Substitutions in a minibinder against dihydrofolate reductase

The target is dihydrofolate reductase from Bacteroidales.

Target sequence: MPEIHIIAAVARNGAIGRRGDLLFHISADLRRFKSLTMGCPIIMGRKTFESFPKGALPGRRNIVVTRDSGYSRPGIETAGSIREAVAMCDGADTGRIYIIGGGEIYRQSIHLADVLDLTEIDADVTDADTFFPPVPPGAWTETESTQYVVATDTTPPYRFTTFRRVRTQDQSL

Starting binder sequence: MEEILRQIIKEALERRGLPDYRVRSFSLKGDDLVGIAENEDGRRIRVLLFLQEHNGEPIPVMAEVQPL

Predicted starting complex, target first:
């Protein structure tokens, strides 16, 4: 079973989106997203897929979760649920799968995730309409973090953090 | 190359429901393609695209539109 990652950019109060758009364009975050996900299956909701300017992301298996059984686009696979999408990845020999959003998908999948790869953006977003689910401190351990990058005219301060689930659900024994 | 980059921005604008915006200028720095576009009313927007190479071709994988 591959390790299940959620990757997300999250502003203060859990904000992740506004009318289907990313809150901020941060080039370093996009490079990190590419570096982490390349070669791995990526699982997403329909709205997230439809936000891509050229359809399916190259070099990665694109899996779109939708209840519409007739949904089809070039270069994707579809699944009716997060659990189905994850099960579709059991045949892959990758060590990781990435859940890349949006908010409904994050909410439905956080209980399955082993790792949270977060970009923490130090900004208030008062008109956000999409939010990351709660990350209870006792359920997750921060294993890596960077220093906050200083704000620019176009980019608020941000840092990268990795959280791993506390292994109260370890099934190896 | 410049023709390809302009077309990438035009297609991104179309997918965003902004076909009335025309590309005025653009620049590429690393993987970031930044375009300035303007409609007939003189409203200007910035289009930010992150590119990924695939088979020697630049593919936009993320896009954002910002007001100017």
């Amino acid at each position: 079973m591959p390790e299940i990652h959620i990757i997300a950019a999250v502003a203060r109060n859990g904000a992740i989106g506004r009318r289907g758009d990313l809150l901020f364009h941060i080039s370093a975050d996009l490079r990190r997203f590419k570096s982490l996900t390349m070669g791995c299956p990526i699982i997403m909701g329909r709205k997230t897929f439809e936000s891509f300017p050229k359809g399916a992301l190259p070099g990665r298996r694109n899996i779109v979760v939708t209840r519409d059984s007739g949904y089809s686009r070039p270069g994707i696979e579809t699944a009716g649920s997060i659990r189905e999408a994850v099960a579709m990845c059991d045949g892959a020999d990758t060590g990781r799968i990435y859940i890349i959003g949006g908010g409904e998908i994050y909410r439905q999948s956080i209980h399955l995730a082993d790792v949270l790869d977060l970009t923490e953006i130090d900004a208030d977003v008062t008109d956000a309409d999409t939010f990351f689910p709660p990350v209870p401190p006792g359920a997750w351990t921060e294993t890596e973090s960077t220093q906050y990058v200083v704000a620019t005219d176009t980019t608020p301060p941000y840092r990268f953090t990795t959280f791993r689930r506390v292994r109260t659900q370890d099934q190896s024994l | 190359m410049e023709e390809i980059l302009r077309q990438i921005i035009k297609e991104a604008l179309e997918r965003r429901g902004l076909p009335d915006y025309r590309v005025r200028s653009f620049s590429l720095k690393g993987d970031d393609l930044v375009g300035i576009a303007e409609n007939e009313d003189g409203r200007r927007i910035r289009v930010l695209l992150f590119l990924q190479e695939h088979n020697g071709e630049p593919i936009p994988v993320m896009a954002e539109v910002q007001p100017l």

All structures and binding changes here are computed predictions, not measurements.

Round 1. If binder substitutions F50Y and I59V were the only differences from the template (the best design so far, here the starting one), would binding remain the same? Prediction: No, it would decrease. In the template, binder F50 on strand 3 rests against target L30 and R31, and binder I59 on strand 4 against target K54 and P58. The variant cannot be placed reliably, and neither the added hydroxyl nor the shorter side chain can be singled out. The template stays.

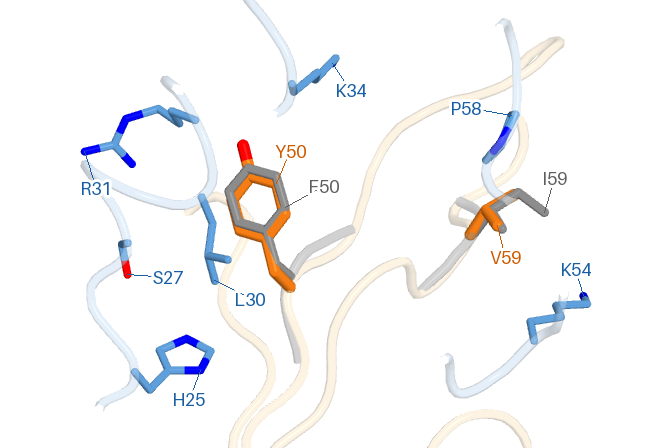
F50Y and I59V near target L30, R31, K54 and P58, with old side chains gray, new ones orange and target residues blue. In every panel, a dashed line is a polar contact in that particular model; the discussion ignores those that don't recur across predictions.

Round 2. How does the D32L variant bind compared with the template? Prediction: It binds more weakly. Binder D32, on strand 2, hydrogen-bonds to target S27. A leucine side chain cannot make that bond, which may explain the decline, although the variant's own contacts are uncertain. D32 is kept.

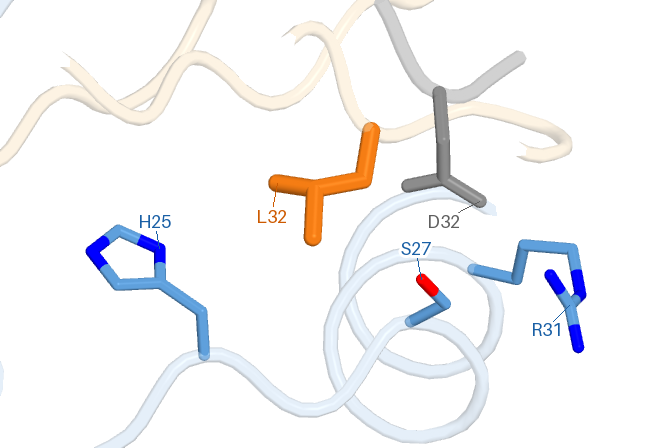
D32L beside target H25, S27 and R31.

Round 3. What change in predicted affinity results from Q52R? Prediction: It falls sharply. Binder Q52, on strand 3, lies against target K34 and P58 and hydrogen-bonds to target R60 and the P58 backbone. No dependable binding mode emerges with arginine, plausibly because a longer, positive side chain fits poorly between two positive target residues. The substitution is dropped.

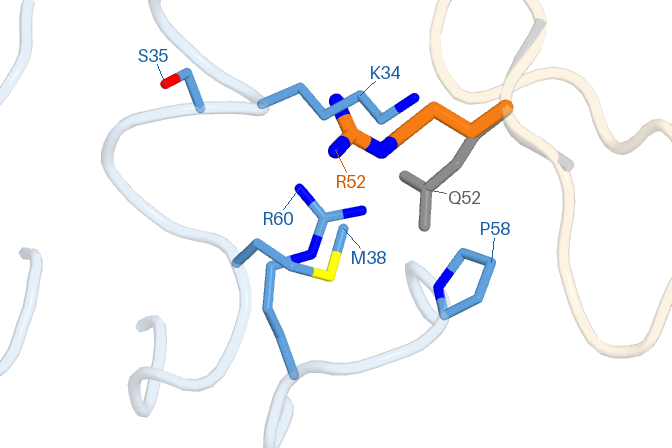
Q52R, laid onto the template's pose, near target K34, P58 and R60.

Round 4. How do D32V and E64L alter the way the binder recognises the target? Prediction: Recognition worsens. Binder D32 hydrogen-bonds to target S27, and binder E64, on strand 4, to the backbone of target H25. Both replacements are nonpolar and probably forfeit these bonds, but the variant's placement is unclear and their effects cannot be separated. Neither is kept.

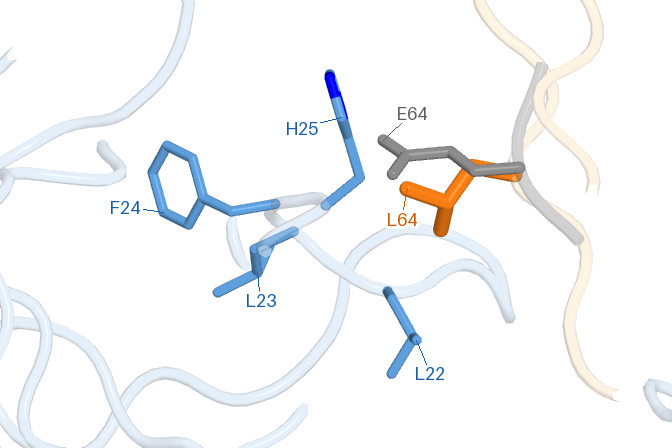
E64L beside target L22, L23, F24 and H25.

Round 5. Can A63M be made without an expected loss of binding? Prediction: Yes, binding should improve greatly. Binder position 63, on strand 4, touches target P53 both before and after, while binder R16 gains a hydrogen bond to the backbone of target S51. The longer, flexible methionine probably covers the proline ring more fully than alanine's methyl group can. This variant becomes the template.

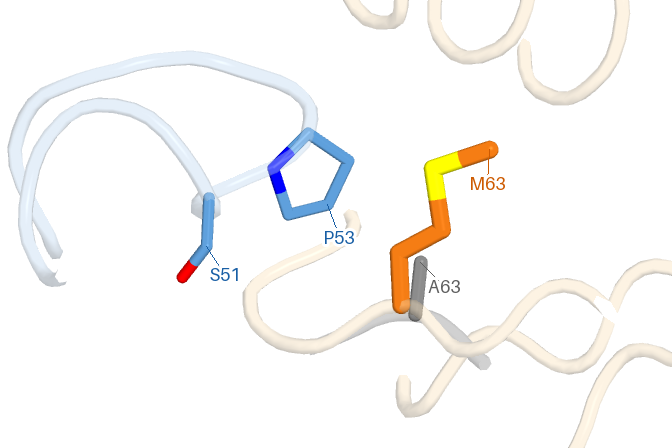
A63M beside target S51 and P53.

Round 6. If R15K were the only difference from the template, would binding remain the same? Prediction: Yes, approximately. On binder helix 1, lysine reproduces arginine's hydrogen bond to the backbone of target F52 and its contact with target P53, so either long, positive side chain seems to serve. Binder Q52 picks up target P58, while binder R16 loses its bond to target S51. The template keeps R15.

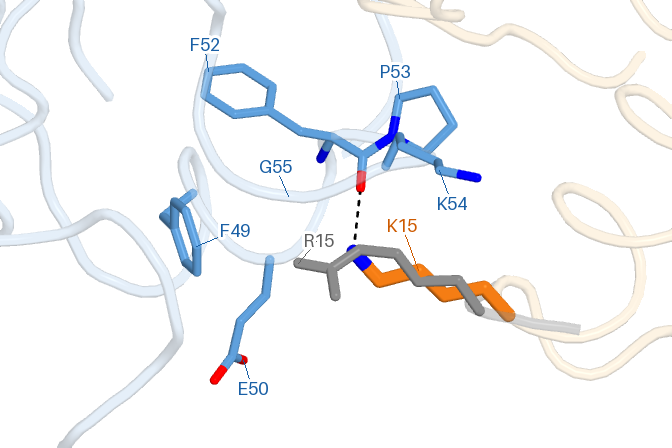
R15K near target F52, P53 and K54.

Round 7. How does the variant with L49S and F50N bind compared with the template? Prediction: It binds much more weakly. On strand 3, binder L49 meets target P53, and binder F50 meets target L30 and R31. Two smaller, polar side chains presumably strip away nonpolar packing, though the variant has no trustworthy pose and each one's share is unknown. Both are discarded.

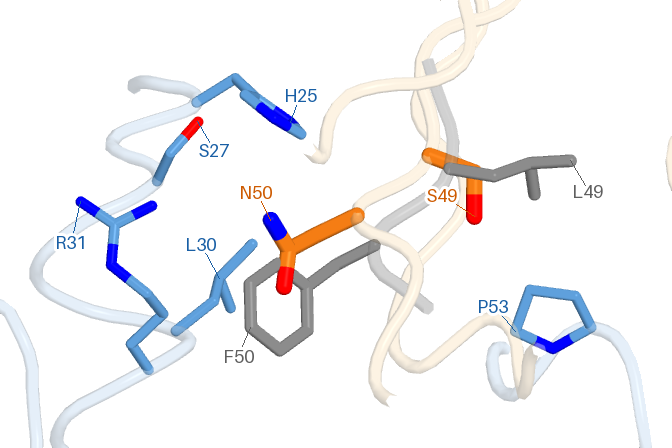
L49S and F50N near target L30, R31 and P53.

Round 8. What happens to predicted affinity with E11F and M62R? Prediction: It falls steeply. Binder E11, on helix 1, forms a salt bridge with target K54, and binder M62, on strand 4, nestles among target L30, F33 and F52. The variant's contacts are unresolved. Removing the salt bridge, bringing a charge into a hydrophobic patch, or both could be responsible. The template is unchanged.

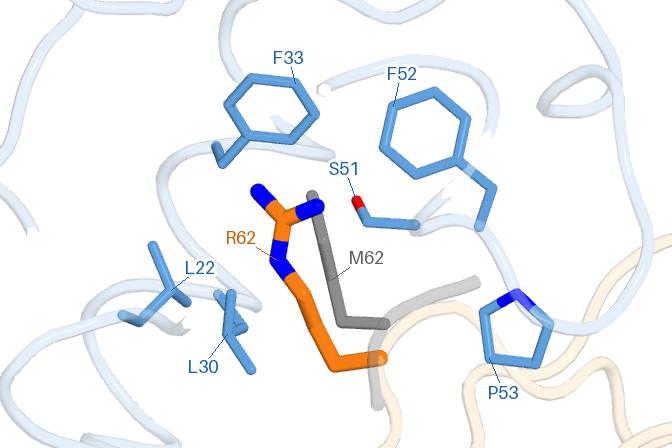
M62R among target L22, L30, F33 and F52.

Round 9. How does H54L alter recognition of the target? Prediction: Recognition worsens. Binder H54, on strand 3, sits against target P58, whereas leucine only grazes it. Binder Q52 gains contact with that proline, apparently without compensating. The flat histidine ring may suit this surface better than a branched side chain, and H54 stays.

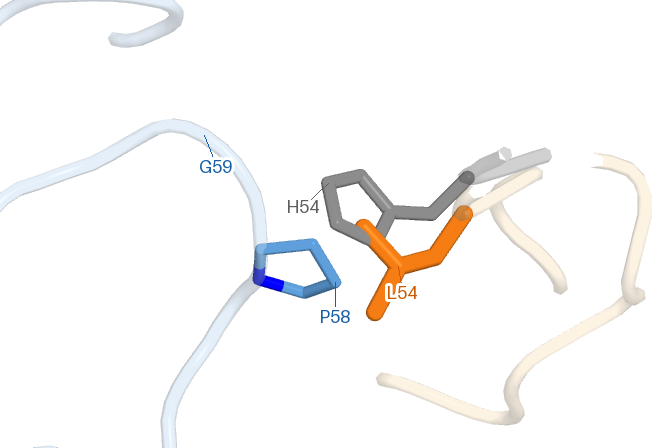
H54L beside target P58 and G59.

Round 10. Can F50L be made without an expected loss of binding? Prediction: No, binding likely drops a great deal. Binder F50 spans L30 and R31 on a target helix, while leucine reaches only L30. Being hydrophobic therefore seems insufficient here, and the reach of the aromatic ring probably matters. F50 is retained.

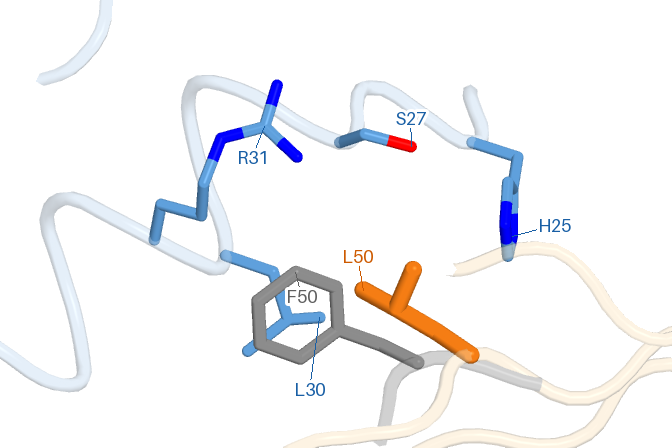
F50L beside target L30 and R31.

Round 11. If R15E were the only difference from the template, would binding remain the same? Prediction: No, it would decrease. Glutamate loses the hydrogen bond to the backbone of target F52 and scarcely reaches target P53. Binder R16, L49 and I59 also lose their contacts with target S51, P53 and K54, respectively. Since lysine is tolerated, the position appears to prefer a positive hydrogen-bond donor. R15 remains.

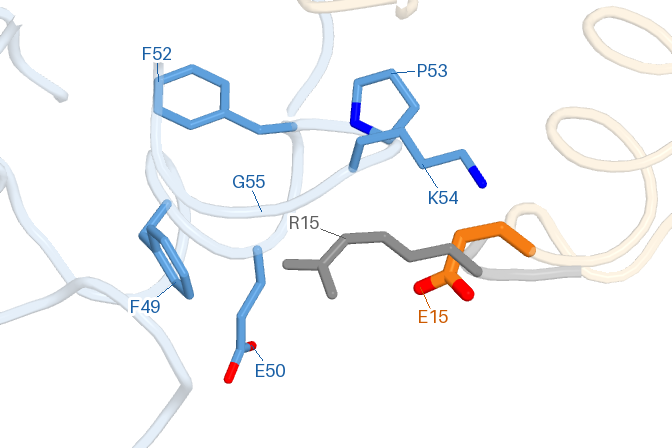
R15E near target E50, F52, P53 and K54.

Round 12. How does the variant with Q52A and M62K bind compared with the template? Prediction: It binds far more weakly. Alanine cannot reproduce binder Q52's hydrogen bonds to target R60 and the P58 backbone, and lysine brings a charge to where binder M62 meets target L30, F33 and F52. Either could be costly, and the variant cannot be positioned with confidence. Neither is carried forward.

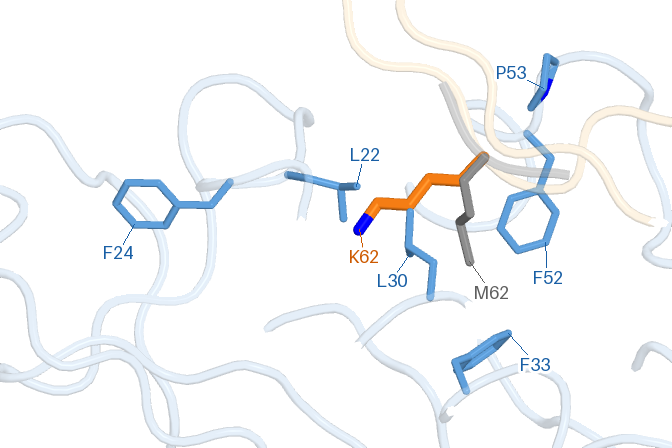
M62K, laid onto the template's pose, near target L30, F33 and F52.

Round 13. What change in predicted affinity results from V61I? Prediction: It rises. On binder strand 4, valine touches target L57 and P58, while isoleucine touches only L57. Binder Q52 also gains contact with target M38. The extra carbon may give a snugger fit against the leucine, but the contacts alone do not clearly explain the gain. V61I joins A63M in the template.

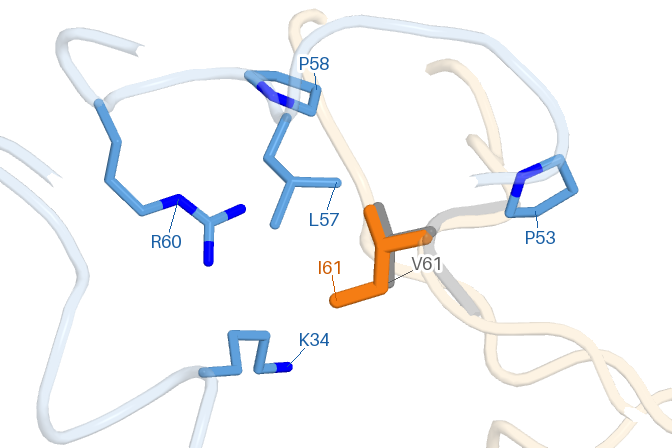
V61I near target L57 and P58.

Round 14. How do R15K and M62F alter recognition of the target? Prediction: Recognition is essentially unchanged. Binder K15 keeps arginine's contacts with target F52 and P53, loses target K54 and adds a hydrogen bond to the backbone of target E50. Binder F62 keeps target L30 and F33 but trades target F52 for L22. Elsewhere, binder D31 gains a salt bridge with target K34, and binder R16 loses its bond to target S51. These exchanges may roughly cancel, and the template stays.

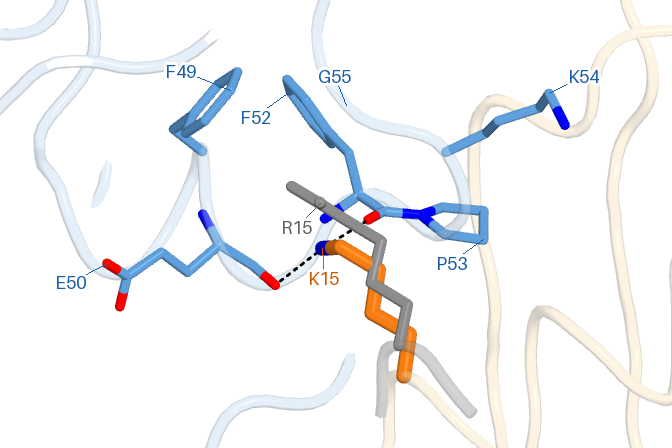
R15K near target E50, F52, P53 and K54.

Round 15. Can L48Y and E64N be made without an expected loss of binding? Prediction: Yes, binding should improve. Binder Y48, on strand 3, lies against target H25 as leucine does, perhaps offering the histidine a broader face. At binder position 64, the hydrogen bond moves from the backbone of target H25 to that of L22. Binder D31 gains a salt bridge with target K34, while binder R15 loses touch with target K54. Neither substitution can be credited alone, and both enter the template.

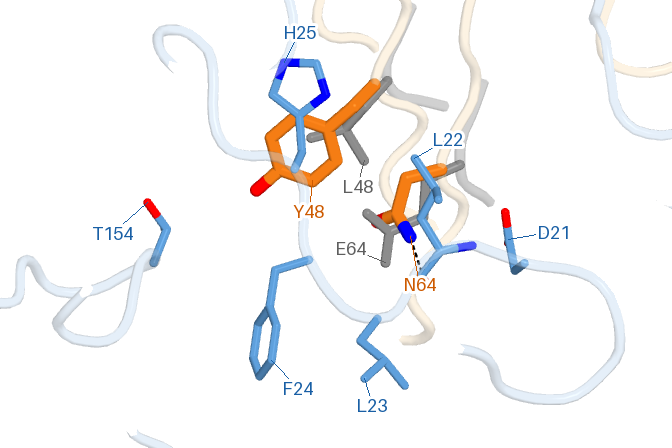
L48Y and E64N near target L22, L23, F24 and H25.

Round 16. If Q52M and P60L were the only differences from the template, would binding remain the same? Prediction: No, it would decrease greatly. Binder Q52 touches target K34 and M38 and hydrogen-bonds to target R60 and the P58 backbone. Binder P60, on strand 4, rests against target P53 and K54. The variant has no reliable placement, and losing the amide, the rigid proline ring or both may be the cause. Neither substitution is kept.

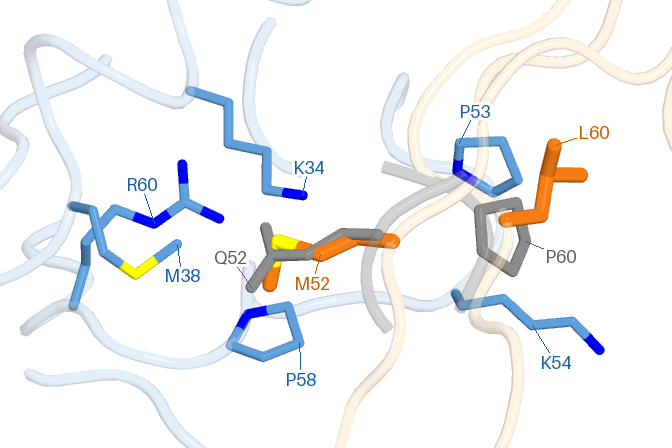
Q52M and P60L near target K34, P53, K54, P58 and R60.

The best design overall carries L48Y, V61I, A63M and E64N. Its interface is modelled with confidence, and it is predicted to bind far better than the starting design.

Final binder sequence: MEEILRQIIKEALERRGLPDYRVRSFSLKGDDLVGIAENEDGRRIRVYLFLQEHNGEPIPIMMNVQPL

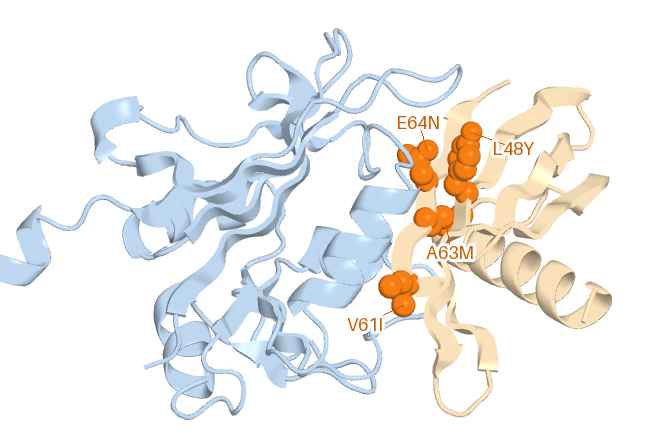
The final complex, with the target pale blue, the binder pale orange and side chains that differ from the start as orange spheres.

The predictions favor a binder whose strands 3 and 4 present well-fitted, largely nonpolar side chains. Methionine at binder position 63, against target P53, gives the largest gain. Isoleucine at 61 suits target L57, phenylalanine at 50 spans target L30 and R31, and methionine at 62, or possibly phenylalanine, covers the patch around target L30 and F33.

Around this core, they favor glutamine at binder position 52 for target R60 and the P58 backbone, histidine at 54 against target P58, aspartate at 32 for target S27, and arginine or lysine at 15 for the backbone of target F52. Binder Y48 and N64 are favored as a pair along the target loop holding L22 and H25.

In the binder, they disfavor leucine at 32, 50 or 54, arginine at 52 and glutamate at 15. A positive charge at 62, a more polar residue at 50, and alanine or methionine at 52 also look risky, although that evidence comes only from paired substitutions.